The target is a DUF6950 domain-containing protein from Rhizobium, possibly a single domain of it.

Target sequence: MALTVLDAFIADMAQKPFCWRNLNCGLELADWWRVNHGIDPAADLRGVVTDAADAEQLIADRGGLVSLVSAIATKAGAVGSAGDRPGDFGVIEVAGVQYCAILSSSGRWIVKAERGVAGFRDCTVLAAWSI

Starting nanobody (VHH), numbered sequentially along the chain: QVQLQESGGGLVQPGGSLRLSCAASGRTSNIVYMSWFRQAPGKEREFVATATWKVDRTFYADSVQGRFTVSRDNAKNTVYLQMNSLKPEDTAVYYCAIILKPTRADEYDYWGQGTQVTVSS

Folding the sequences together gives this model.
């Protein structure tokens, strides 16, 4: 049962037809920011990054996923967080792989997957910001 | 301080339609979301639909997707819920709720008093 707009946003994210691994997770963070703040912090990336190879190259060119997301978050004016409040967003690491993620009401970090979403409670929070 | 005033509830037959309104008054300069919730007797309050204010996005619970439409009038600080193809299981008190700042995305700042919707033959 969806309890809040955060839960509804996550459910809508889960229903999208495809996820290019790190690309879609990153664009979902930008969409989360946009619905809350009215500004798309990834606007200049959407026409440039169209597949997984483009996304991998962008991440590499920017020094990794944490560096890329941090630069965008800083430019948008996001305030850093410990990653402990529902709606916080950031980059997590699970089994050596980094993901963009949103902290759900249940305390799990939600990552967009090819089929829906995956939720993680036991993960390393590499960087996080308040929505 | 914000006050929310719901209206438009009533008794309707299955398959019928109703349109709910919720007007926000007071300090409304920074609306982020206005949402509809409902609570049936003996059940927990559940999310129904959300209109975002800063962008043109809407969100729905699975149980109402395709039957209900949420919309907004920013000039009137009003959210609407068009409910079509109503079923007996839609019977509930419908509440309006508002978020003015996204300090916690799981916590609404103000709630209305609710309006009853009854779907029965």
């Amino acid at each position: 049962m969806a309890l809040t707009v955060l839960d509804a946003f996550i459910a809508d994210m889960a229903q999208k037809p495809f996820c290019w691994r790190n690309l879609n997770c990153g664009l979902e963070l930008a969409d989360w920011w946009r619905v809350n703040h009215g500004i798309d912090p990834a606007a200049d990336l959407r026409g440039v990054v169209t597949d997984a190879a483009d996304a991998e190259q962008l991440i590499a060119d920017r020094g990794g996923l944490v560096s890329l997301v941090s630069a965008i978050a800083t430019k948008a004016g996001a305030v850093g967080s410990a990653g402990d409040r529902p709606g916080d967003f950031g980059v997590i690491e699970v089994a050596g792989v980094q993901y963009c993620a949103i902290l759900s009401s249940s305390g799990r970090w939600i990552v967009k997957a090819e089929r829906g979403v995956a939720g993680f409670r036991d993960c390393t929070v590499l960087a996080a910001w308040s929505i | 301080q914000v006050q929310l005033q719901e209206s438009g509830g009533g008794l309707v037959q299955p398959g019928g339609s109703l349109r709910l309104s919720c007007a926000a008054s007071g300090r409304t300069s920074n609306i982020v979301y206005m949402s509809w919730f409902r609570q049936a007797p003996g059940k927990e309050r559940e999310f129904v639909a959300t209109a975002t204010w800063k962008v043109d996005r809407t969100f729905y619970a699975d149980s109402v997707q395709g039957r209900f439409t949420v919309s907004r009038d920013n000039a009137k600080n009003t959210v609407y819920l068009q409910m079509n193809s109503l079923k007996p299981e839609d019977t509930a008190v419908y509440y309006c709720a508002i978020i003015l700042k996204p300090t916690r995305a799981d916590e609404y700042d103000y709630w209305g008093q609710g309006t009853q919707v009854t779907v029965s033959s």

All structures and effects described here come from computation, and none has been measured experimentally.

The first design carries p.Thr52Gln in CDR2 of the starting nanobody, which serves as the template until a better design succeeds it. Thr52 only grazes target Val35, a helical residue. The replacement is evaluated for its effect on binding, and the predicted call is unfavorable. No reliable bound arrangement emerges, so new contacts cannot be assigned. Glutamine may be too long for the space beside Val35.

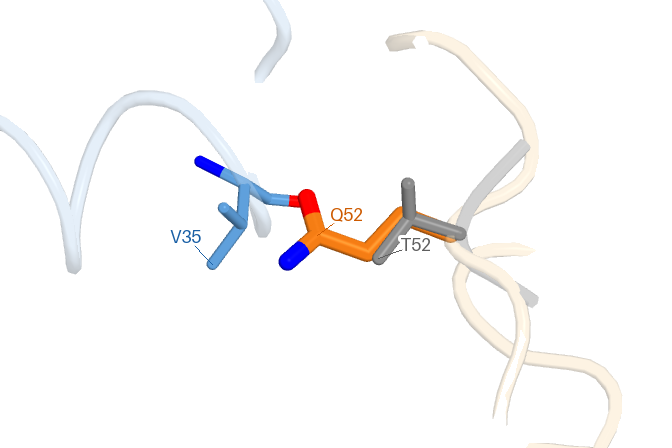
The p.Thr52Gln variant is overlaid on the template's pose near target Val35, with the old side chain in gray, the new one in orange and target residues in blue. The close-ups each come from a single predicted structure, whose polar contacts are dashed; a bond that most other predictions lack is treated as absent in the text.

The replacement p.Thr52Ser alters the same threonine, with its marginal contact to target Val35. With serine in place, predicted binding rises. Ser52 hydrogen-bonds to the backbone of Val35, and binder Tyr33 gains a bond to that backbone too. Serine keeps the hydroxyl but lacks the methyl branch, which probably lets it approach the main chain more easily. This design becomes the template.

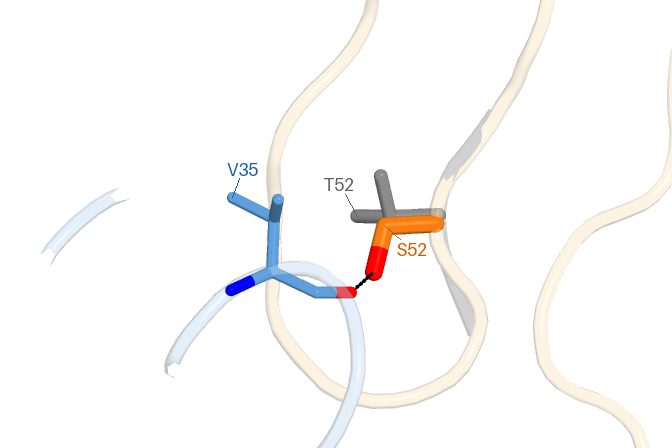
Close-up of p.Thr52Ser with target Val35.

In p.Val55His, the CDR2 valine that rests against target Arg34 and Val35 is exchanged for an imidazole side chain. Engineered into the template, it is predicted to loosen binding sharply. The complex cannot be modelled with confidence. A larger, more polar ring may be a poor match for a surface that suits compact valine.

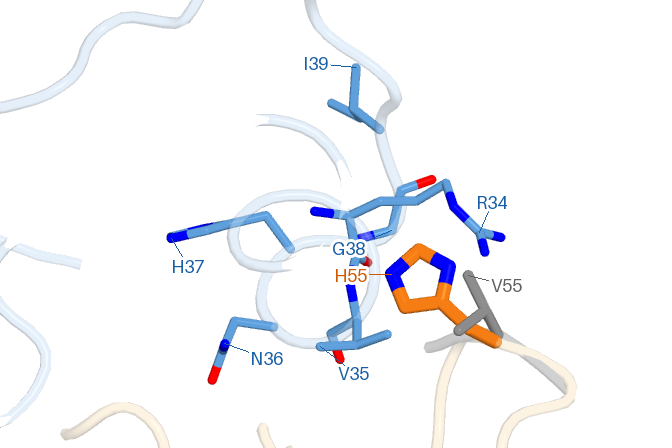
The p.Val55His variant is overlaid on the template's pose beside target Arg34 through Ile39.

The replacement p.Arg57Leu removes a CDR2 arginine that forms a salt bridge with target Asp12 and leans on Val35, while lying near the like charges of Lys16 and Arg34. On a first assessment, it seems to hurt predicted binding badly. No dependable pose is found. Leucine removes the charge repulsion, but it is shorter and offers nothing polar to Asp12, which may matter more.

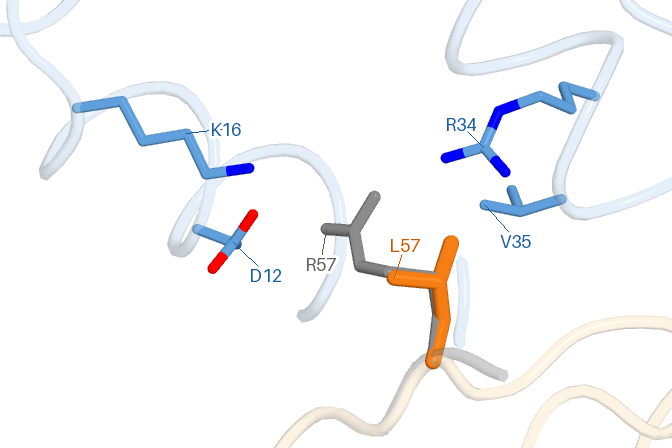
The p.Arg57Leu variant is overlaid on the template's pose near target Asp12, Lys16, Arg34 and Val35.

The design with p.Val55Asp puts a negative charge in place of the valine that contacts target Arg34 and Val35. Its computed effect on binding is strongly unfavorable. The binder has no convincing placement, and hence there is no evidence of pairing with Arg34. Valine probably contributes a nonpolar contact here, which a strongly hydrated carboxylate cannot supply.

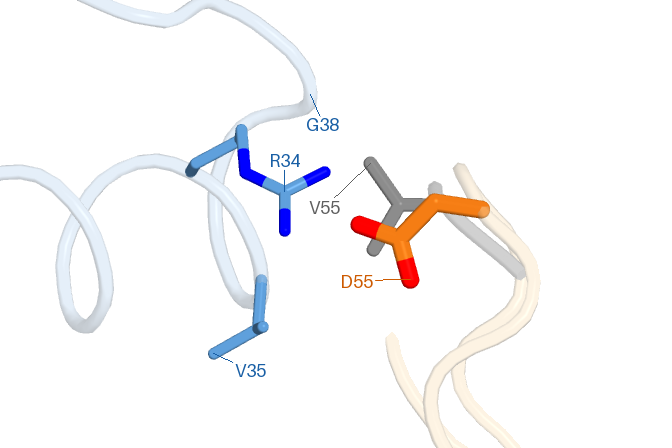
The p.Val55Asp variant is overlaid on the template's pose near target Arg34, Val35 and Gly38.

The replacement p.Arg57Lys keeps the positive charge of the arginine that pairs with target Asp12 and touches Val35. With lysine in place, predicted binding stays about level. Lys57 still lies against Val35 and near Lys16, but both the Asp12 salt bridge and the close approach to Arg34 disappear. Lost attraction and relieved repulsion may roughly cancel, and the salt bridge itself appears dispensable. The template keeps Arg57.

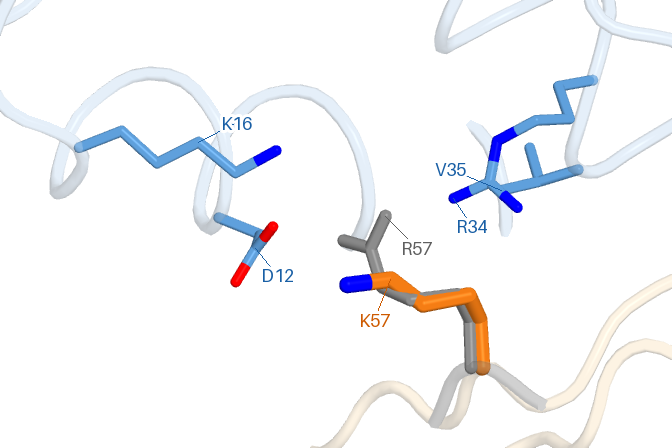
Close-up of p.Arg57Lys with target Asp12, Lys16, Arg34 and Val35.

In CDR1, p.Ser35Met lengthens a binder serine that makes only faint contact with target Val5. Introduced into the template, it greatly weakens modelled binding. No trustworthy complex is obtained. Methionine could in principle suit a valine neighbor, but there may be too little room for it between the two proteins.

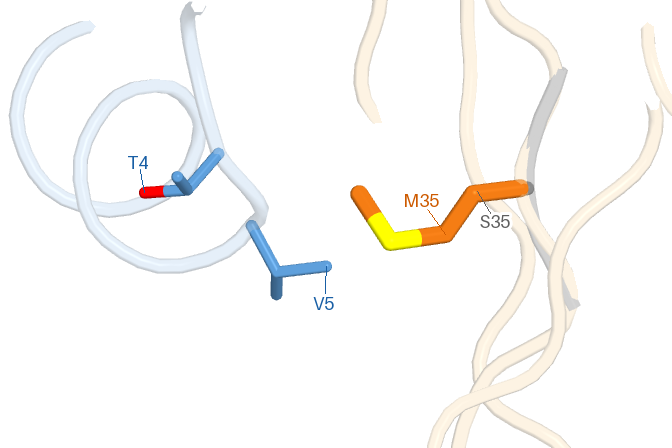
The p.Ser35Met variant is overlaid on the template's pose near target Thr4 and Val5.

The replacement p.Arg57Tyr substitutes a phenol ring for the arginine that reaches target Asp12 and Val35. It appears to be very damaging to predicted binding. The position of the binder is left uncertain, so contacts do not explain the loss. A ring bearing a hydrogen-bond donor is evidently not enough in this template.

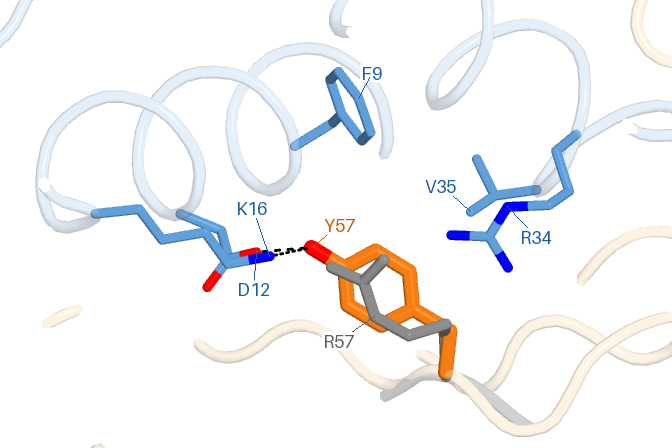
Close-up of p.Arg57Tyr with target Phe9, Asp12, Lys16, Arg34 and Val35.

The design with p.Tyr33Phe removes the hydroxyl from a CDR1 tyrosine that contacts target Val5 and Asn36 and hydrogen-bonds to both Asn36 and the Val35 backbone. The predicted call for binding is favorable. Phe33 loses those hydrogen bonds, but keeps the contacts with Val5 and Asn36 and now also sits against Val35. Binder Phe59 picks up a contact with Val35 as well. The two target valines probably favor a wholly nonpolar ring, and the hydroxyl's bonds may not have repaid the cost of taking it out of water. The new template carries p.Tyr33Phe/p.Thr52Ser.

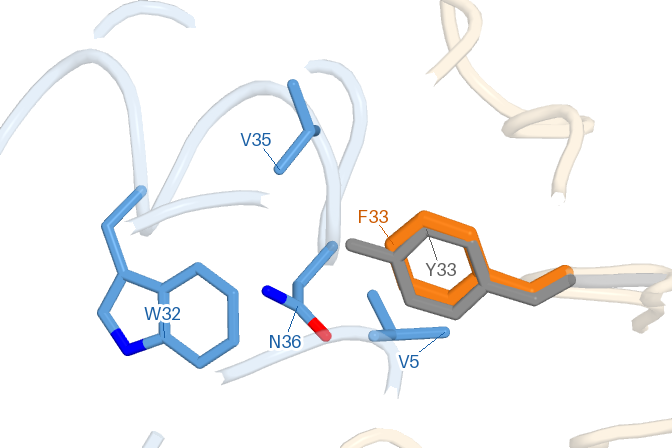
Close-up of p.Tyr33Phe with target Val5, Trp32, Val35 and Asn36.

The replacement p.Val55His is now made in this template, where Val55 touches target Arg34, Val35 and the loop residue Gly38. With histidine in place, predicted binding falls. This time a pose is obtained, in which His55 hydrogen-bonds to Arg34 and still contacts Arg34 and Val35, but no longer Gly38. Binder Arg57 also ceases to lie close to Arg34. Neither the new bond nor the eased repulsion is sufficient, which again suggests that valine's compact, nonpolar shape fits this site better.

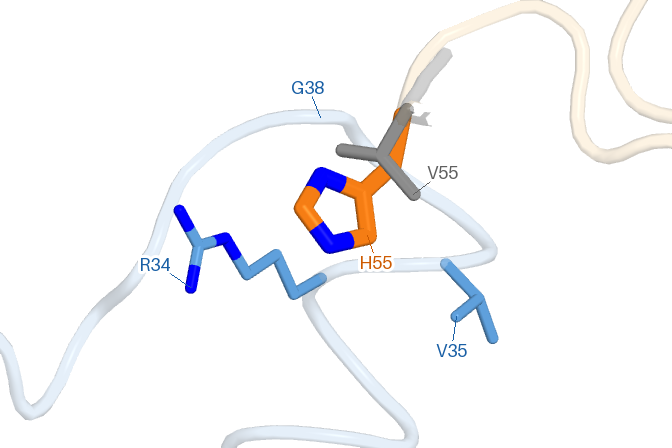
Close-up of p.Val55His with target Arg34, Val35 and Gly38.

In p.Phe59Tyr, a hydroxyl is added to the CDR2 ring that lies across target Ala8, Phe9, Asp12 and Val35, all helical residues. Built into the template, it is predicted to loosen binding. Tyr59 retains Ala8, Phe9 and Asp12 but loses Val35, and binder Arg57 loses its salt bridge to Asp12. The hydroxyl probably sits poorly on this largely nonpolar patch and disturbs the neighboring side chain.

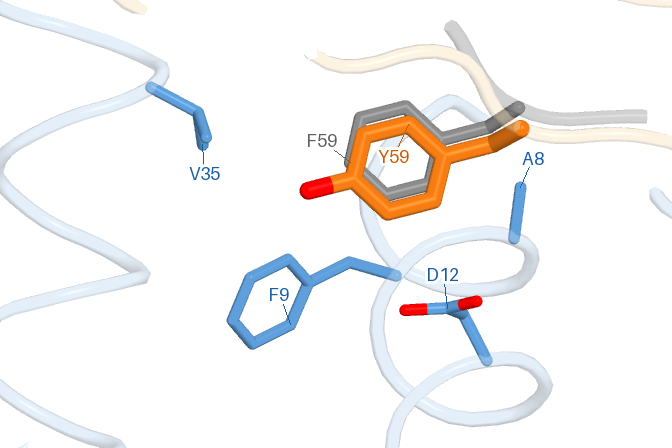
Close-up of p.Phe59Tyr with target Ala8, Phe9, Asp12 and Val35.

The replacement p.Phe59Val shrinks the same ring, which spans target Ala8, Phe9, Asp12 and Val35, to a small branched group. It seems to hurt computed binding severely. No credible bound arrangement remains. Valine is hydrophobic but probably cannot cover the same area. Together with the tyrosine result, this points to a need for both the breadth and the nonpolar character of phenylalanine.

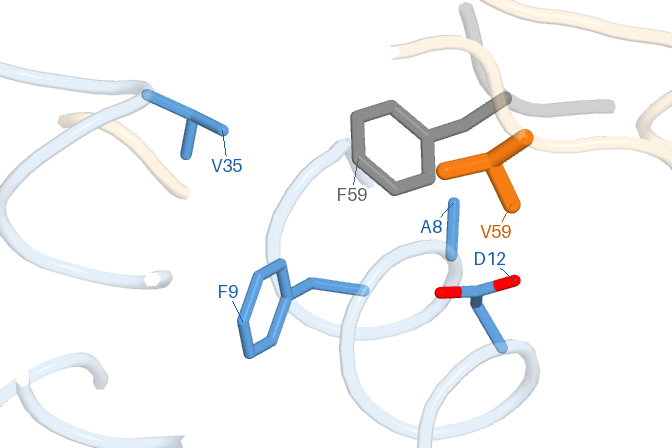
Close-up of p.Phe59Val with target Ala8, Phe9, Asp12 and Val35.

The design with p.Thr50Leu enlarges a CDR2 threonine that sits against target Val5. Evaluated for its effect on binding, it is predicted to be unfavorable. Leu50 touches Val5 just as threonine does and finds no additional partner. The contacts leave the decline unexplained, although the extra bulk may be hard to accommodate.

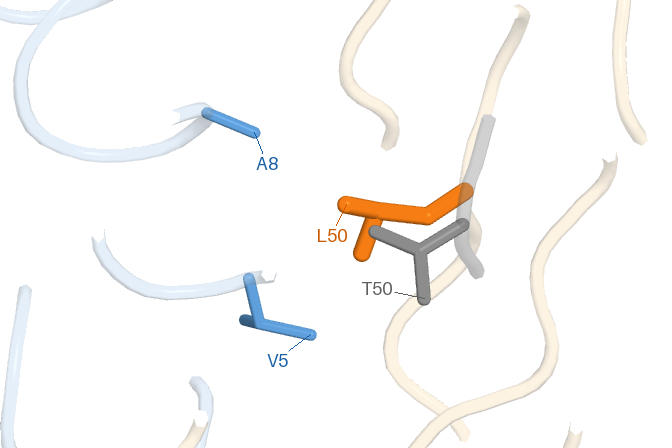
Close-up of p.Thr50Leu with target Val5 and Ala8.

In CDR3, p.Thr103Leu changes a threonine that just brushes target Ile131. With leucine in place, modelled binding drops. Leu103 reaches target Trp32, a chemically reasonable partner, but adjacent binder Pro102 loses its contact with Asn36. The loop may shift to accommodate the leucine, giving up more than it gains.

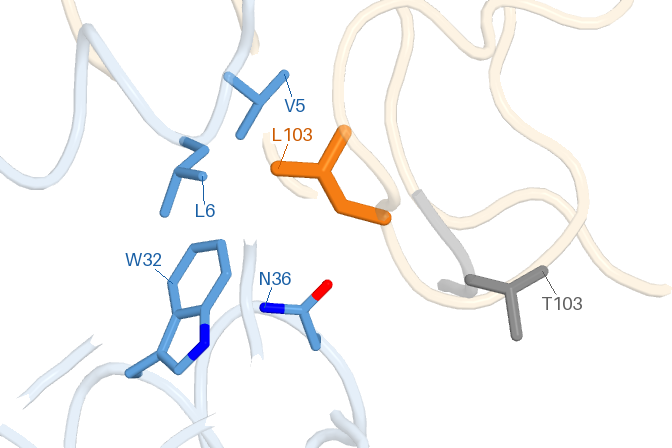
Close-up of p.Thr103Leu, with the template binder overlaid on the new pose, near target Val5, Leu6, Trp32 and Asn36.

The replacement p.Arg57Gly deletes the side chain that pairs with target Asp12 and contacts Val35 near Lys16 and Arg34. Engineered into the template, it is expected to loosen binding greatly. The binder cannot be placed reliably. Glycine leaves nothing to meet either Asp12 or Val35, and it may also make CDR2 more flexible.

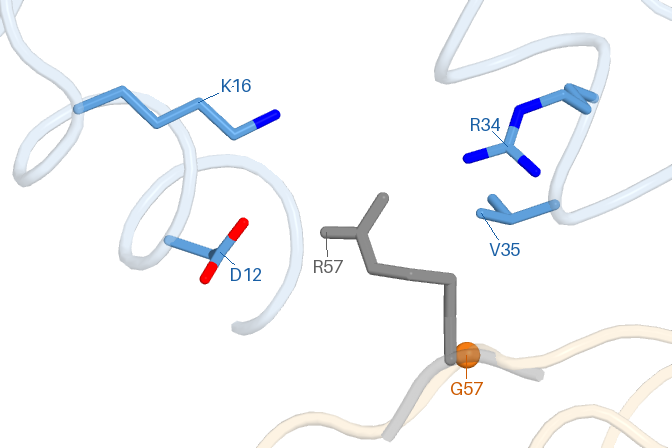
The p.Arg57Gly variant is overlaid on the template's pose near target Asp12, Lys16, Arg34 and Val35.

The design with p.Arg57Trp puts an indole in place of that arginine, with its Asp12 salt bridge, Val35 contact and positively charged target neighbors. It appears to help predicted binding. Trp57 spreads over target Val5, Ala8, Phe9, Asp12 and Val35 and hydrogen-bonds to Asp12, with no charge to repel Lys16 or Arg34. The surrounding interface also rearranges. Binder Phe37 gains target Ala2, Ile99 gains Val5, and Phe59 trades Phe9 for Ala11, while Phe47 leaves Ala8 and Thr50 leaves Val5. The indole probably succeeds by combining broad nonpolar coverage with a suitably placed donor for Asp12. Tyrosine may lack that geometry, although it was tested only before p.Tyr33Phe, so the comparison is imperfect. The replacement is retained.

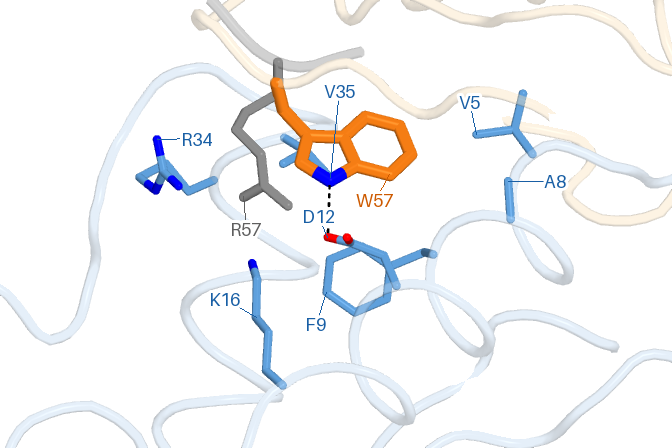
Close-up of p.Arg57Trp with target Val5, Ala8, Phe9, Asp12, Lys16, Arg34 and Val35.

The best design overall carries p.Tyr33Phe/p.Thr52Ser/p.Arg57Trp. It is predicted to bind far better than the starting nanobody, and its modelled interface is of moderate confidence.

Final sequence: QVQLQESGGGLVQPGGSLRLSCAASGRTSNIVFMSWFRQAPGKEREFVATASWKVDWTFYADSVQGRFTVSRDNAKNTVYLQMNSLKPEDTAVYYCAIILKPTRADEYDYWGQGTQVTVSS

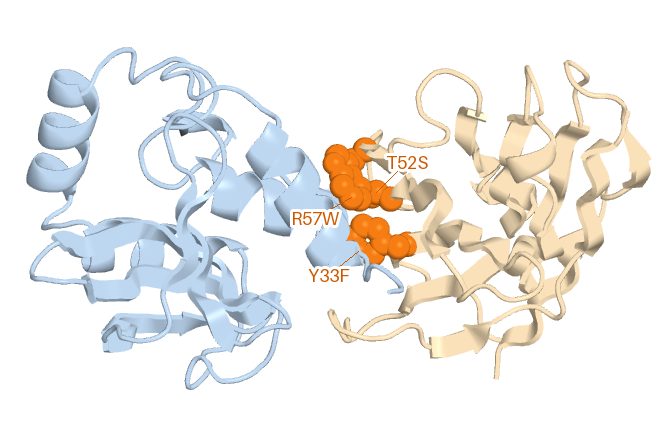
The whole final complex is shown with the target in pale blue, the binder in pale orange and the side chains that differ from the start as orange spheres.

Against this target, the predictions favor aromatic coverage of the helical surface formed by Val5, Ala8, Phe9, Asp12 and Val35. Binder positions 33, 57 and 59 supply much of it. Phenylalanine is preferred to tyrosine at both 33 and 59, even where the hydroxyl makes hydrogen bonds, and valine appears too small at 59. Position 57 does best with tryptophan, which covers the nonpolar patch while bonding to Asp12. The long, basic arginine and lysine are tolerated there, whereas leucine, tyrosine and glycine fare very poorly in the templates tested.

Around target Arg34 through Gly38, the predictions favor a small serine at binder position 52 to reach the Val35 backbone, and a compact, nonpolar valine at 55. Binder Val32, Lys54 and Lys101 add contacts with target Asn36 and His37, and Ile99 and Tyr108 meet Val5, but these positions have not been varied. The changes to avoid are histidine or aspartate at 55 and the larger side chains tried at binder positions 35, 50, 52 and 103, each of which lowers predicted binding.